Scientist: The binder covers a helix and a neighbouring strand on its target, a putative integron gene cassette protein from bacteria.

The target sequence is: MNLRNGWNIEFQKNIHMYCHRLITTKGDKHYEVPCEDTPAGFVGIWLYGLELDEMTLSDLQAGLVEWAESSGCTYRIYNTRGVYLTNEPHVQADV

The starting 88-residue minibinder is: QRRKYERMSEEELEELRKLLKMNGFSEEEIEKLIEALKEAEEIIEEEEIDPESFEYEKDGARIIISQTDDDEIVTTFEIGGRYLIMIQ

Predicted structure:
């Protein structure tokens, strides 16, 4: 899926487990972002393990929000431990 | 025994501003959220409110402060239909 900020984001399903990946590319940048479709009904997306600089992190996060919203998902995007961005706060709060 | 809510220091507020900006909130949205948070903190301190669940809203910015059964303080920052959840 091509996003407005120039990112391409493709969902790579792990048929054996819930631990999927989002393949994200923009120019020379390529990141495999851990992703999980949870039993609680949200898609968890973990950015903090990728050690991205702030500009790249913010830019990719905006693309991930667009991707998740286009997919009609409730999402949690974890940019920092203990902090996440979501479109639905009433799904179980956790770290 | 319940954990008391503690006001954010100026250093913590500066880190919060950076966190909000990193998560795609505009400077206007950040300013509204920080102002709403400061006012919520004054009310909690002045009225000695139980932090199990407290909600405050100003200028479209909403702050929800709650505590989990595990004594974690959860602060929710909402503006424009987006939510930043911070667990301490």
């Amino acid at each position: 899926m091509n996003l407005r900020n120039g990112w391409n984001i493709e969902f790579q399903k792990n048929i054996h487990m819930y631990c999927h990946r989002l393949i994200t590319t923009k120019g020379d940048k390529h990141y495999e972002v851990p992703c999980e479709d949870t039993p609680a009904g949200f898609v968890g997306i973990w950015l903090y393990g990728l050690e991205l600089d702030e500009m790249t992190l913010s830019d990719l996060q905006a693309g991930l929000v667009e991707w998740a919203e286009s997919s009609g998902c409730t999402y949690r995007i974890y940019n920092t431990r203990g902090v996440y961005l979501t479109n639905e706060p009433h799904v179980q709060a956790d770290v | 025994q319940r954990r008391k809510y503690e006001r954010m220091s100026e250093e913590e507020l500066e880190e919060l501003r950076k966190l909000l900006k990193m998560n795609g909130f505009s400077e206007e949205e950040i300013e509204k959220l920080i102002e709403a948070l400061k006012e919520a903190e004054e009310i909690i301190e002045e009225e000695e409110i139980d932090p199990e669940s407290f909600e405050y809203e100003k200028d479209g910015a909403r702050i929800i402060i709650s505590q989990t059964d595990d004594d974690e303080i959860v602060t929710t920052f909402e503006i424009g239909g987006r939510y930043l959840i911070m667990i301490q």

How do they meet?

Colleague: The binder's first helix lies against the target, and its fourth strand pairs with the target's strand through backbone hydrogen bonds. All structures and binding changes here are computed predictions, not measurements. Each variant edits the binder and is compared with the running best.

Scientist: Take isoleucine 87 to glycine. The isoleucine's backbone bonds to target Gly82. Does predicted binding go down?

Colleague: Yes, it does, and no reliable pose emerges. Glycine can make the same bond, but its flexibility probably loosens the strand.

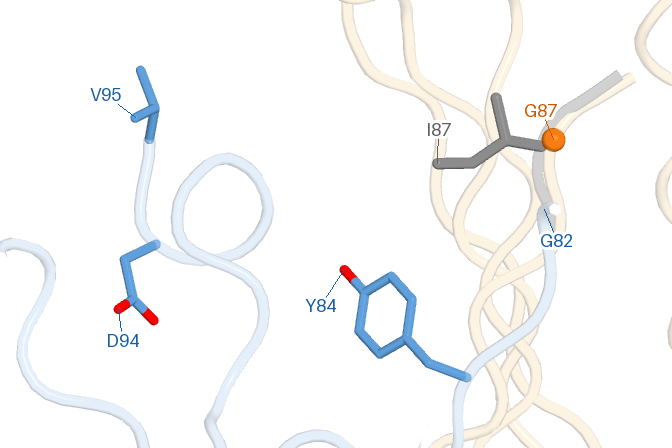
Isoleucine 87 to glycine near target Gly82 and Tyr84, with the old side chain gray, the new one orange and target residues blue. Each close-up shows one of several predicted models, with close polar atoms joined by dashes; a bond that most other predictions lack is treated as absent in the text.

Scientist: Binder Leu19, in the first helix, rests on target Val83. True or false: leucine 19 to tryptophan strengthens binding.

Colleague: True, predicted binding improves, making this the running best. The indole reaches target Asn79 and Thr80 as well as Val83, probably covering surface that leucine leaves open. Binder Asn23 also gains a hydrogen bond to target Gln61.

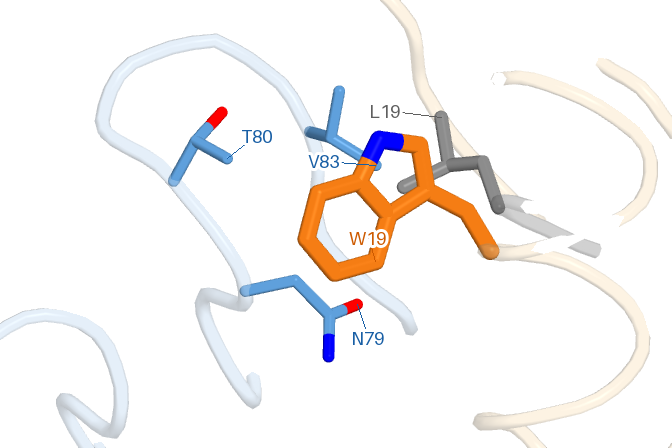
Leucine 19 to tryptophan beside target Asn79, Thr80 and Val83.

Scientist: Next, lysine 21 to phenylalanine with tyrosine 83 to phenylalanine. The lysine has no lasting contact; the tyrosine bonds to target Thr86 through its backbone and lies along Thr86 to Pro89. Can I make both without losing binding?

Colleague: No, binding likely drops. Binder Phe21 only grazes target Ser58, while Phe83 keeps the backbone bond but loses the packing. Either edit could be responsible.

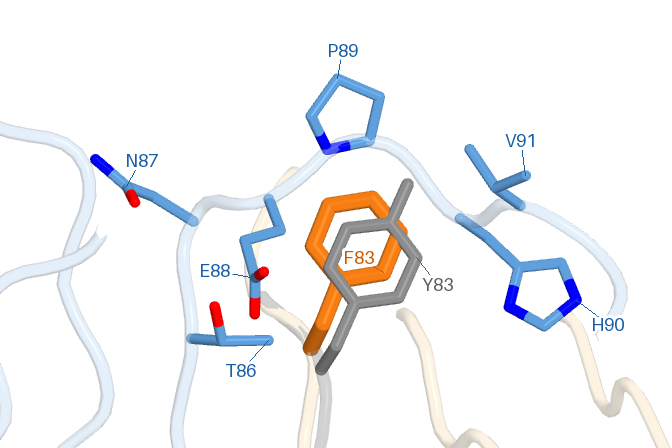
Tyrosine 83 to phenylalanine beside target Thr86 through Val91.

Scientist: What about tryptophan 19 to leucine with leucine 84 to isoleucine? The tryptophan covers target Asn79, Thr80 and Val83; the leucine touches target Val83 and Leu85. Is complex formation favoured or disfavoured?

Colleague: Strongly disfavoured in the prediction, with no dependable pose. This is simply the starting design plus Ile84, so branching near the backbone may fit poorly there.

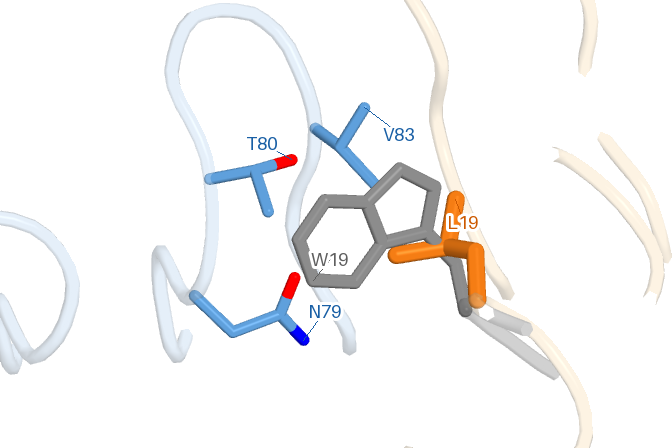
Tryptophan 19 to leucine beside target Asn79, Thr80 and Val83.

Scientist: Binder Met22 lies against Glu54, Leu57 and Ser58 on the target helix. Could methionine 22 to glutamate cost some grip?

Colleague: Yes, the predicted grip loosens sharply, and the binder's placement becomes uncertain. A carboxylate probably suits neither the greasy Leu57 nor the negative Glu54.

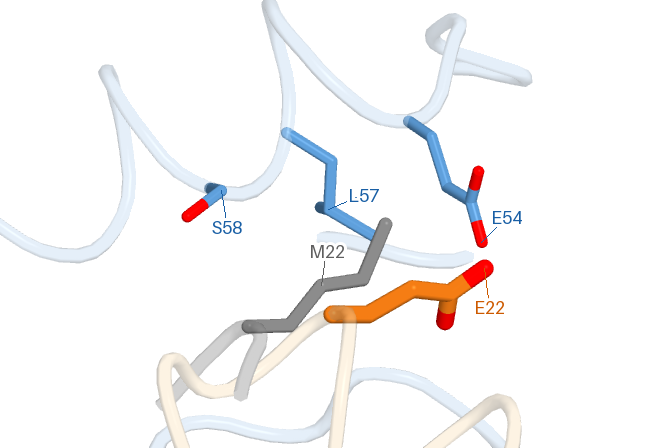
Methionine 22 to glutamate beside target Glu54, Leu57 and Ser58.

Scientist: Now leucine 84 to phenylalanine with isoleucine 87 to leucine. The former sits on target Val83 and Leu85; the latter bonds to and touches target Gly82. Does binding fall?

Colleague: Yes, predicted binding falls steeply, leaving no trustworthy pose. Both edits stay hydrophobic, so shape may matter, though their effects can't be separated.

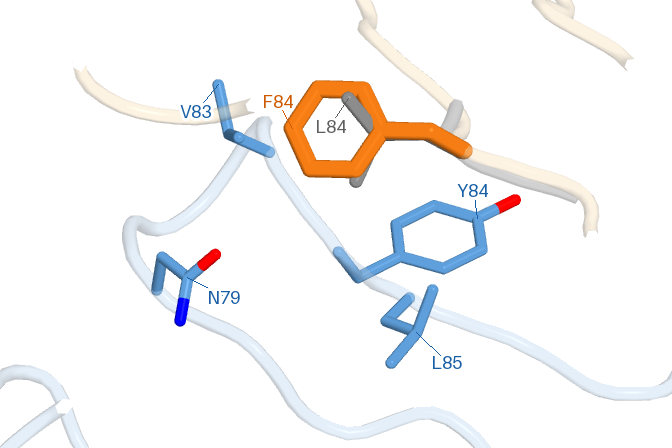
Leucine 84 to phenylalanine beside target Val83, Tyr84 and Leu85.

Scientist: Binder Asn23 hydrogen-bonds to target Gln61 and Asn79 and touches Leu85. True or false: asparagine 23 to arginine strengthens binding.

Colleague: False; predicted binding gets much weaker, without a settled pose. Arginine is probably too long for a space that a short amide bridges.

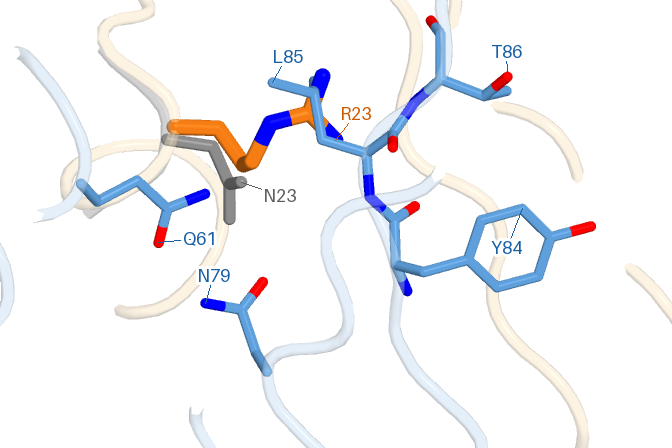
Asparagine 23 to arginine, overlaid on the earlier design's pose, near target Gln61, Asn79 and Leu85.

Scientist: With those same partners, is asparagine 23 to aspartate a safe edit?

Colleague: No, binding is expected to drop. The hydrogen bonds and packing remain, so contacts don't explain it. Partly burying a charge may cost more than burying a neutral amide.

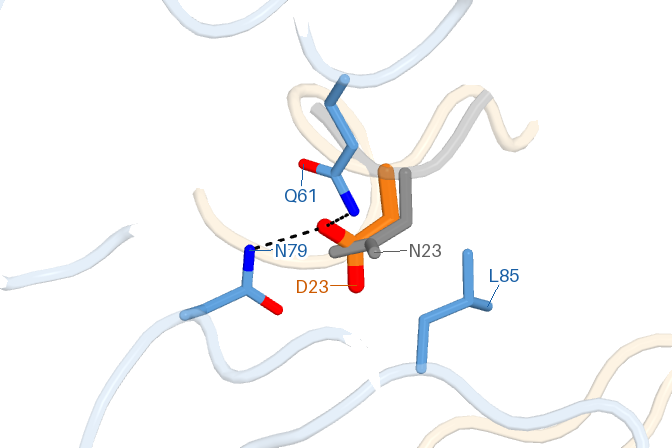
Asparagine 23 to aspartate beside target Gln61, Asn79 and Leu85.

Scientist: Consider serine 66 to arginine with leucine 84 to tryptophan. The serine, in the second strand, makes no regular contact; the leucine meets target Val83 and Leu85. Is the complex favoured or disfavoured?

Colleague: Heavily disfavoured, with no convincing pose predicted. Tryptophan may crowd the paired strands, but the arginine could also contribute.

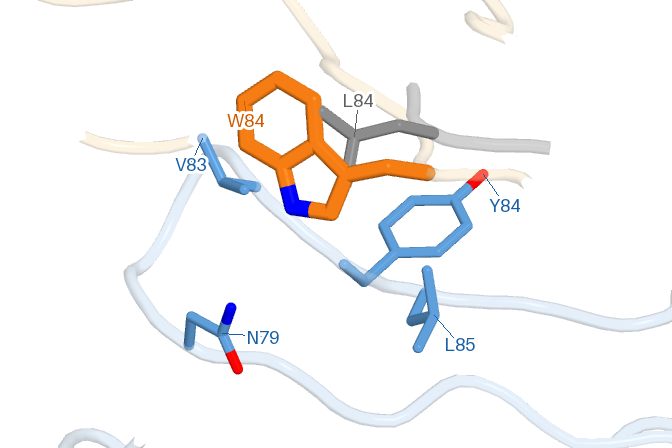
Leucine 84 to tryptophan beside target Val83, Tyr84 and Leu85.

Scientist: Binder Ile85 pairs its backbone with target Tyr84 and nestles against Tyr84, Thr86 and Val91. Could isoleucine 85 to glutamate loosen the grip?

Colleague: Yes, the modelled grip loosens greatly, and no clear pose remains. Glutamate likely sacrifices both hydrophobic packing and isoleucine's preference for strands.

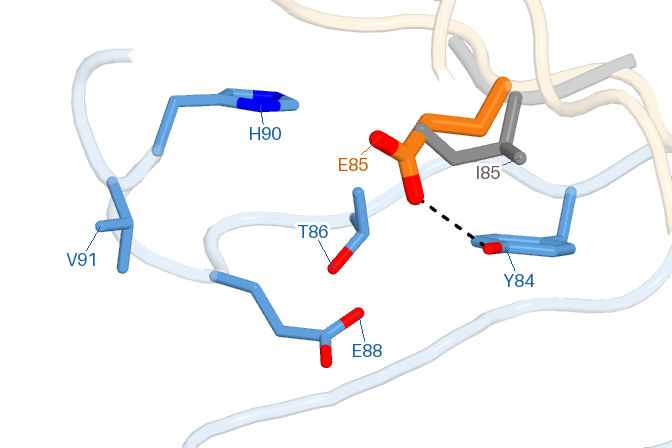
Isoleucine 85 to glutamate near target Tyr84, Thr86 and Val91.

Scientist: Binder Glu52 sits in a loop without a steady partner. Does binding go down after glutamate 52 to lysine?

Colleague: No, predicted binding stays about level, and the edit isn't kept. Lysine merely brushes target Val95, so charge here seems to matter little.

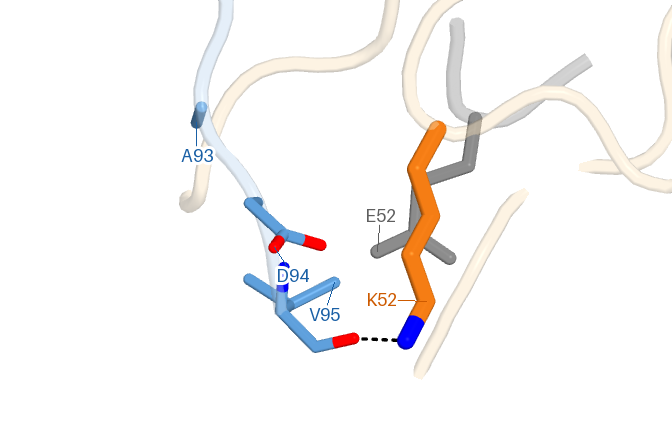
Glutamate 52 to lysine near target Ala93, Asp94 and Val95.

Scientist: Binder Tyr83 still has its backbone bond to target Thr86 and its packing along Thr86 to Pro89. True or false: tyrosine 83 to serine strengthens binding.

Colleague: True, predicted binding improves, and this becomes the running best. The backbone bond survives without the ring's packing. Binder Glu55 gains a hydrogen bond to target Gln92, while binder Met86 leaves target Val83. A small side chain may let the partners settle differently, though the contacts don't fully explain the gain.

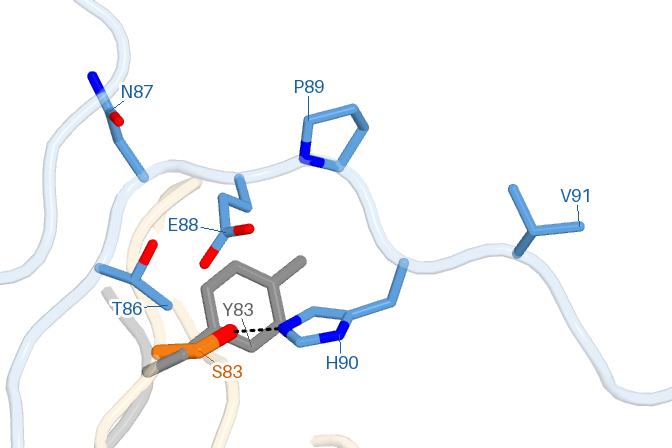
Tyrosine 83 to serine beside target Thr86 through Val91.

Scientist: Binder Arg82, in the fourth strand, only skims target Val65, Glu69, Tyr75, Leu85 and Thr86. Can I make arginine 82 to glycine without losing binding?

Colleague: No, binding likely drops a long way, and the pose becomes unreliable. Such light contacts hardly account for that; glycine may destabilize the start of the pairing strand.

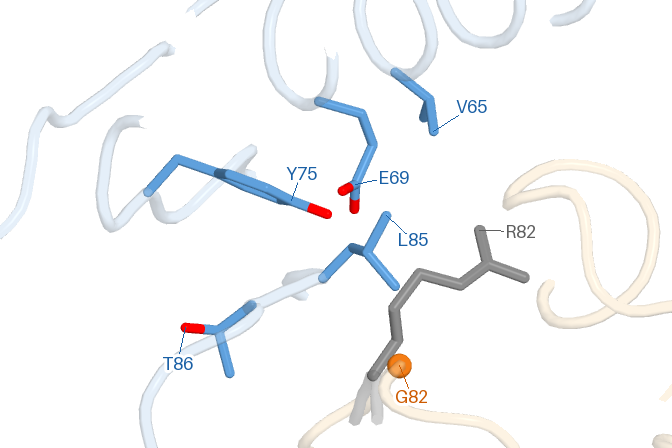
Arginine 82 to glycine, overlaid on the earlier design's pose, near target Glu69, Tyr75 and Leu85.

Scientist: Next, methionine 22 to isoleucine with threonine 75 to arginine. The methionine now only grazes target Glu54, Ser58 and Gln61; the threonine, in the third strand, has no stable contact. Favoured or disfavoured?

Colleague: Favoured in the prediction, so both enter the running best. Binder Ile22 presses on target Glu54, Leu57 and Ser58, with a backbone hydrogen bond to Ser58. Binder Trp19 reaches target Leu57 and binder Met86 regains target Val83, though binder Glu55 loses target Gln92. Arg75 finds no steady partner, which points toward snugger packing by isoleucine, but neither edit is tested alone.

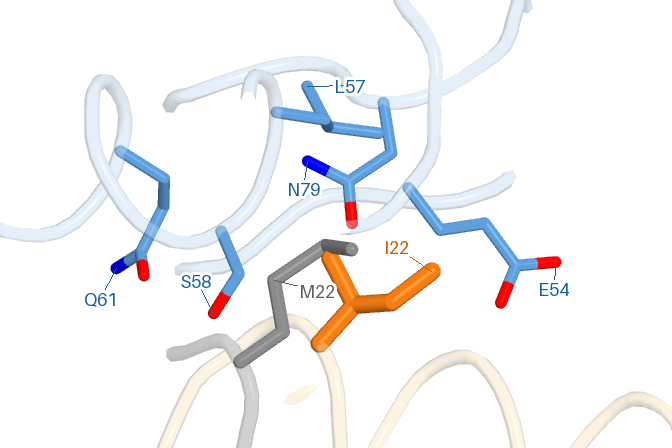
Methionine 22 to isoleucine beside target Glu54, Leu57 and Ser58.

Scientist: Binder Gln1 has no lasting contact. Could glutamine 1 to proline cost any grip?

Colleague: No, the predicted grip stays much as before, as does the running best. Proline also stays clear of the target, which probably explains the indifference.

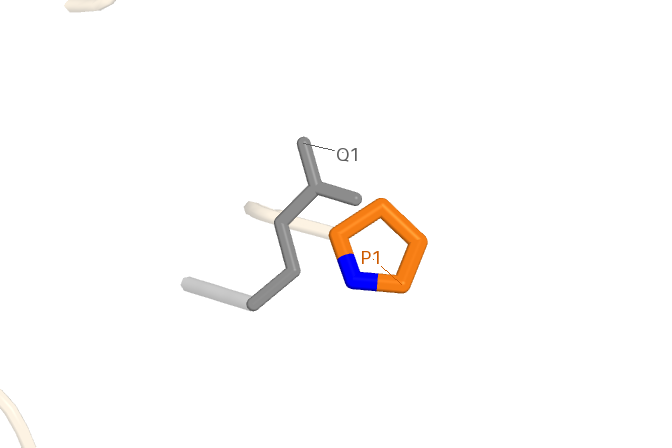
Glutamine 1 to proline, with no target residue close enough to draw.

Scientist: Take leucine 84 to valine with isoleucine 85 to arginine. The leucine touches target Val83; the isoleucine pairs with target Tyr84 and lies on Tyr84 and Thr86. Does binding decline?

Colleague: Yes, predicted binding declines. Binder Val84 touches target Leu85 instead. Binder Arg85 keeps the pairing and packing, adding a hydrogen bond to target Tyr84 and a salt bridge to Glu88, but approaches the target's positive Arg76. Binder Asn23 also stops resting on target Gln61. Repulsion, the shorter valine, or both may outweigh the new bonds.

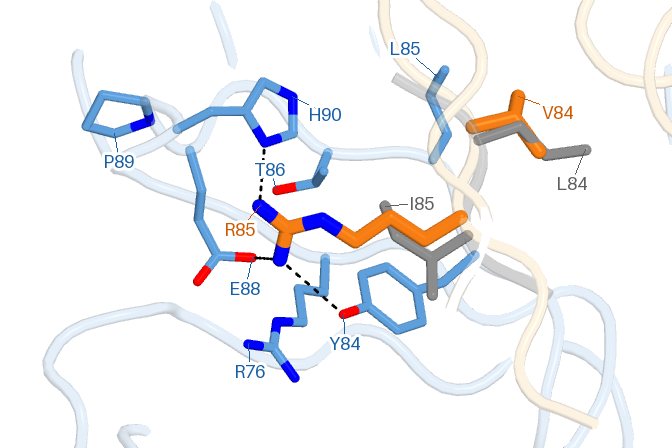
Leucine 84 to valine and isoleucine 85 to arginine near target Arg76, Tyr84, Leu85 and Glu88.

Scientist: Binder Ser83 makes its backbone bond to target Thr86. True or false: serine 83 to glutamate strengthens binding.

Colleague: False; predicted binding gets weaker. Glutamate keeps that bond and leans on Thr86, while binder Ile85 loses its contact there. The larger side chain may displace better packing, and its charge may be unwelcome near target Glu88.

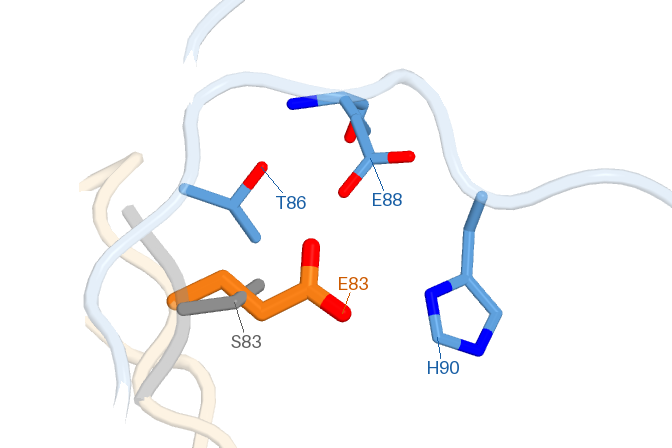
Serine 83 to glutamate near target Thr86, Glu88 and His90.

Scientist: Which design comes out best overall?

Colleague: The one carrying leucine 19 to tryptophan, methionine 22 to isoleucine, threonine 75 to arginine and tyrosine 83 to serine. Its predicted binding is far better than the start's, with a confidently modelled interface.

Its sequence is: QRRKYERMSEEELEELRKWLKINGFSEEEIEKLIEALKEAEEIIEEEEIDPESFEYEKDGARIIISQTDDDEIVRTFEIGGRSLIMIQ

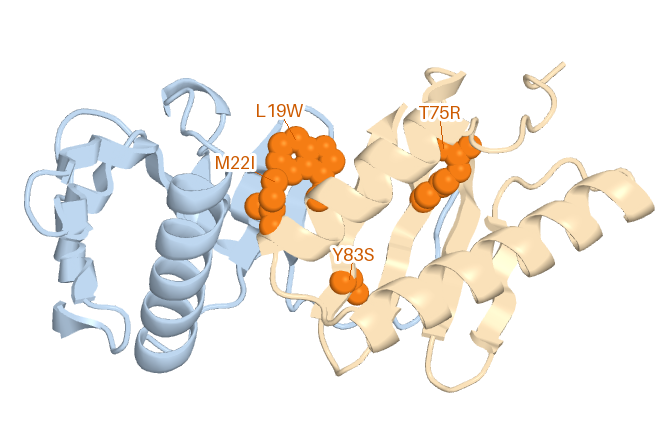
The whole final complex, with the target pale blue, the binder pale orange and side chains that differ from the start as orange spheres.

Scientist: So what does this target want from a binder?

Colleague: On the binder's helix, the predictions favour a large aromatic at 19, covering target Leu57, Asn79, Thr80 and Val83. They favour a hydrophobic residue at 22 against the target helix, and a short neutral amide at 23 bonding to target Asn79.

On the binder's strand, they favour backbone pairing from 83, 85 and 87 to target Thr86, Tyr84 and Gly82. That goes best with a small serine at 83 and isoleucines at 85 and 87. Leucine at 84, against target Val83, looks worth keeping, although every replacement comes with another edit.

They disfavour glycine at binder positions 82 and 87, acidic side chains at 22, 23, 83 and 85, and arginine at 23.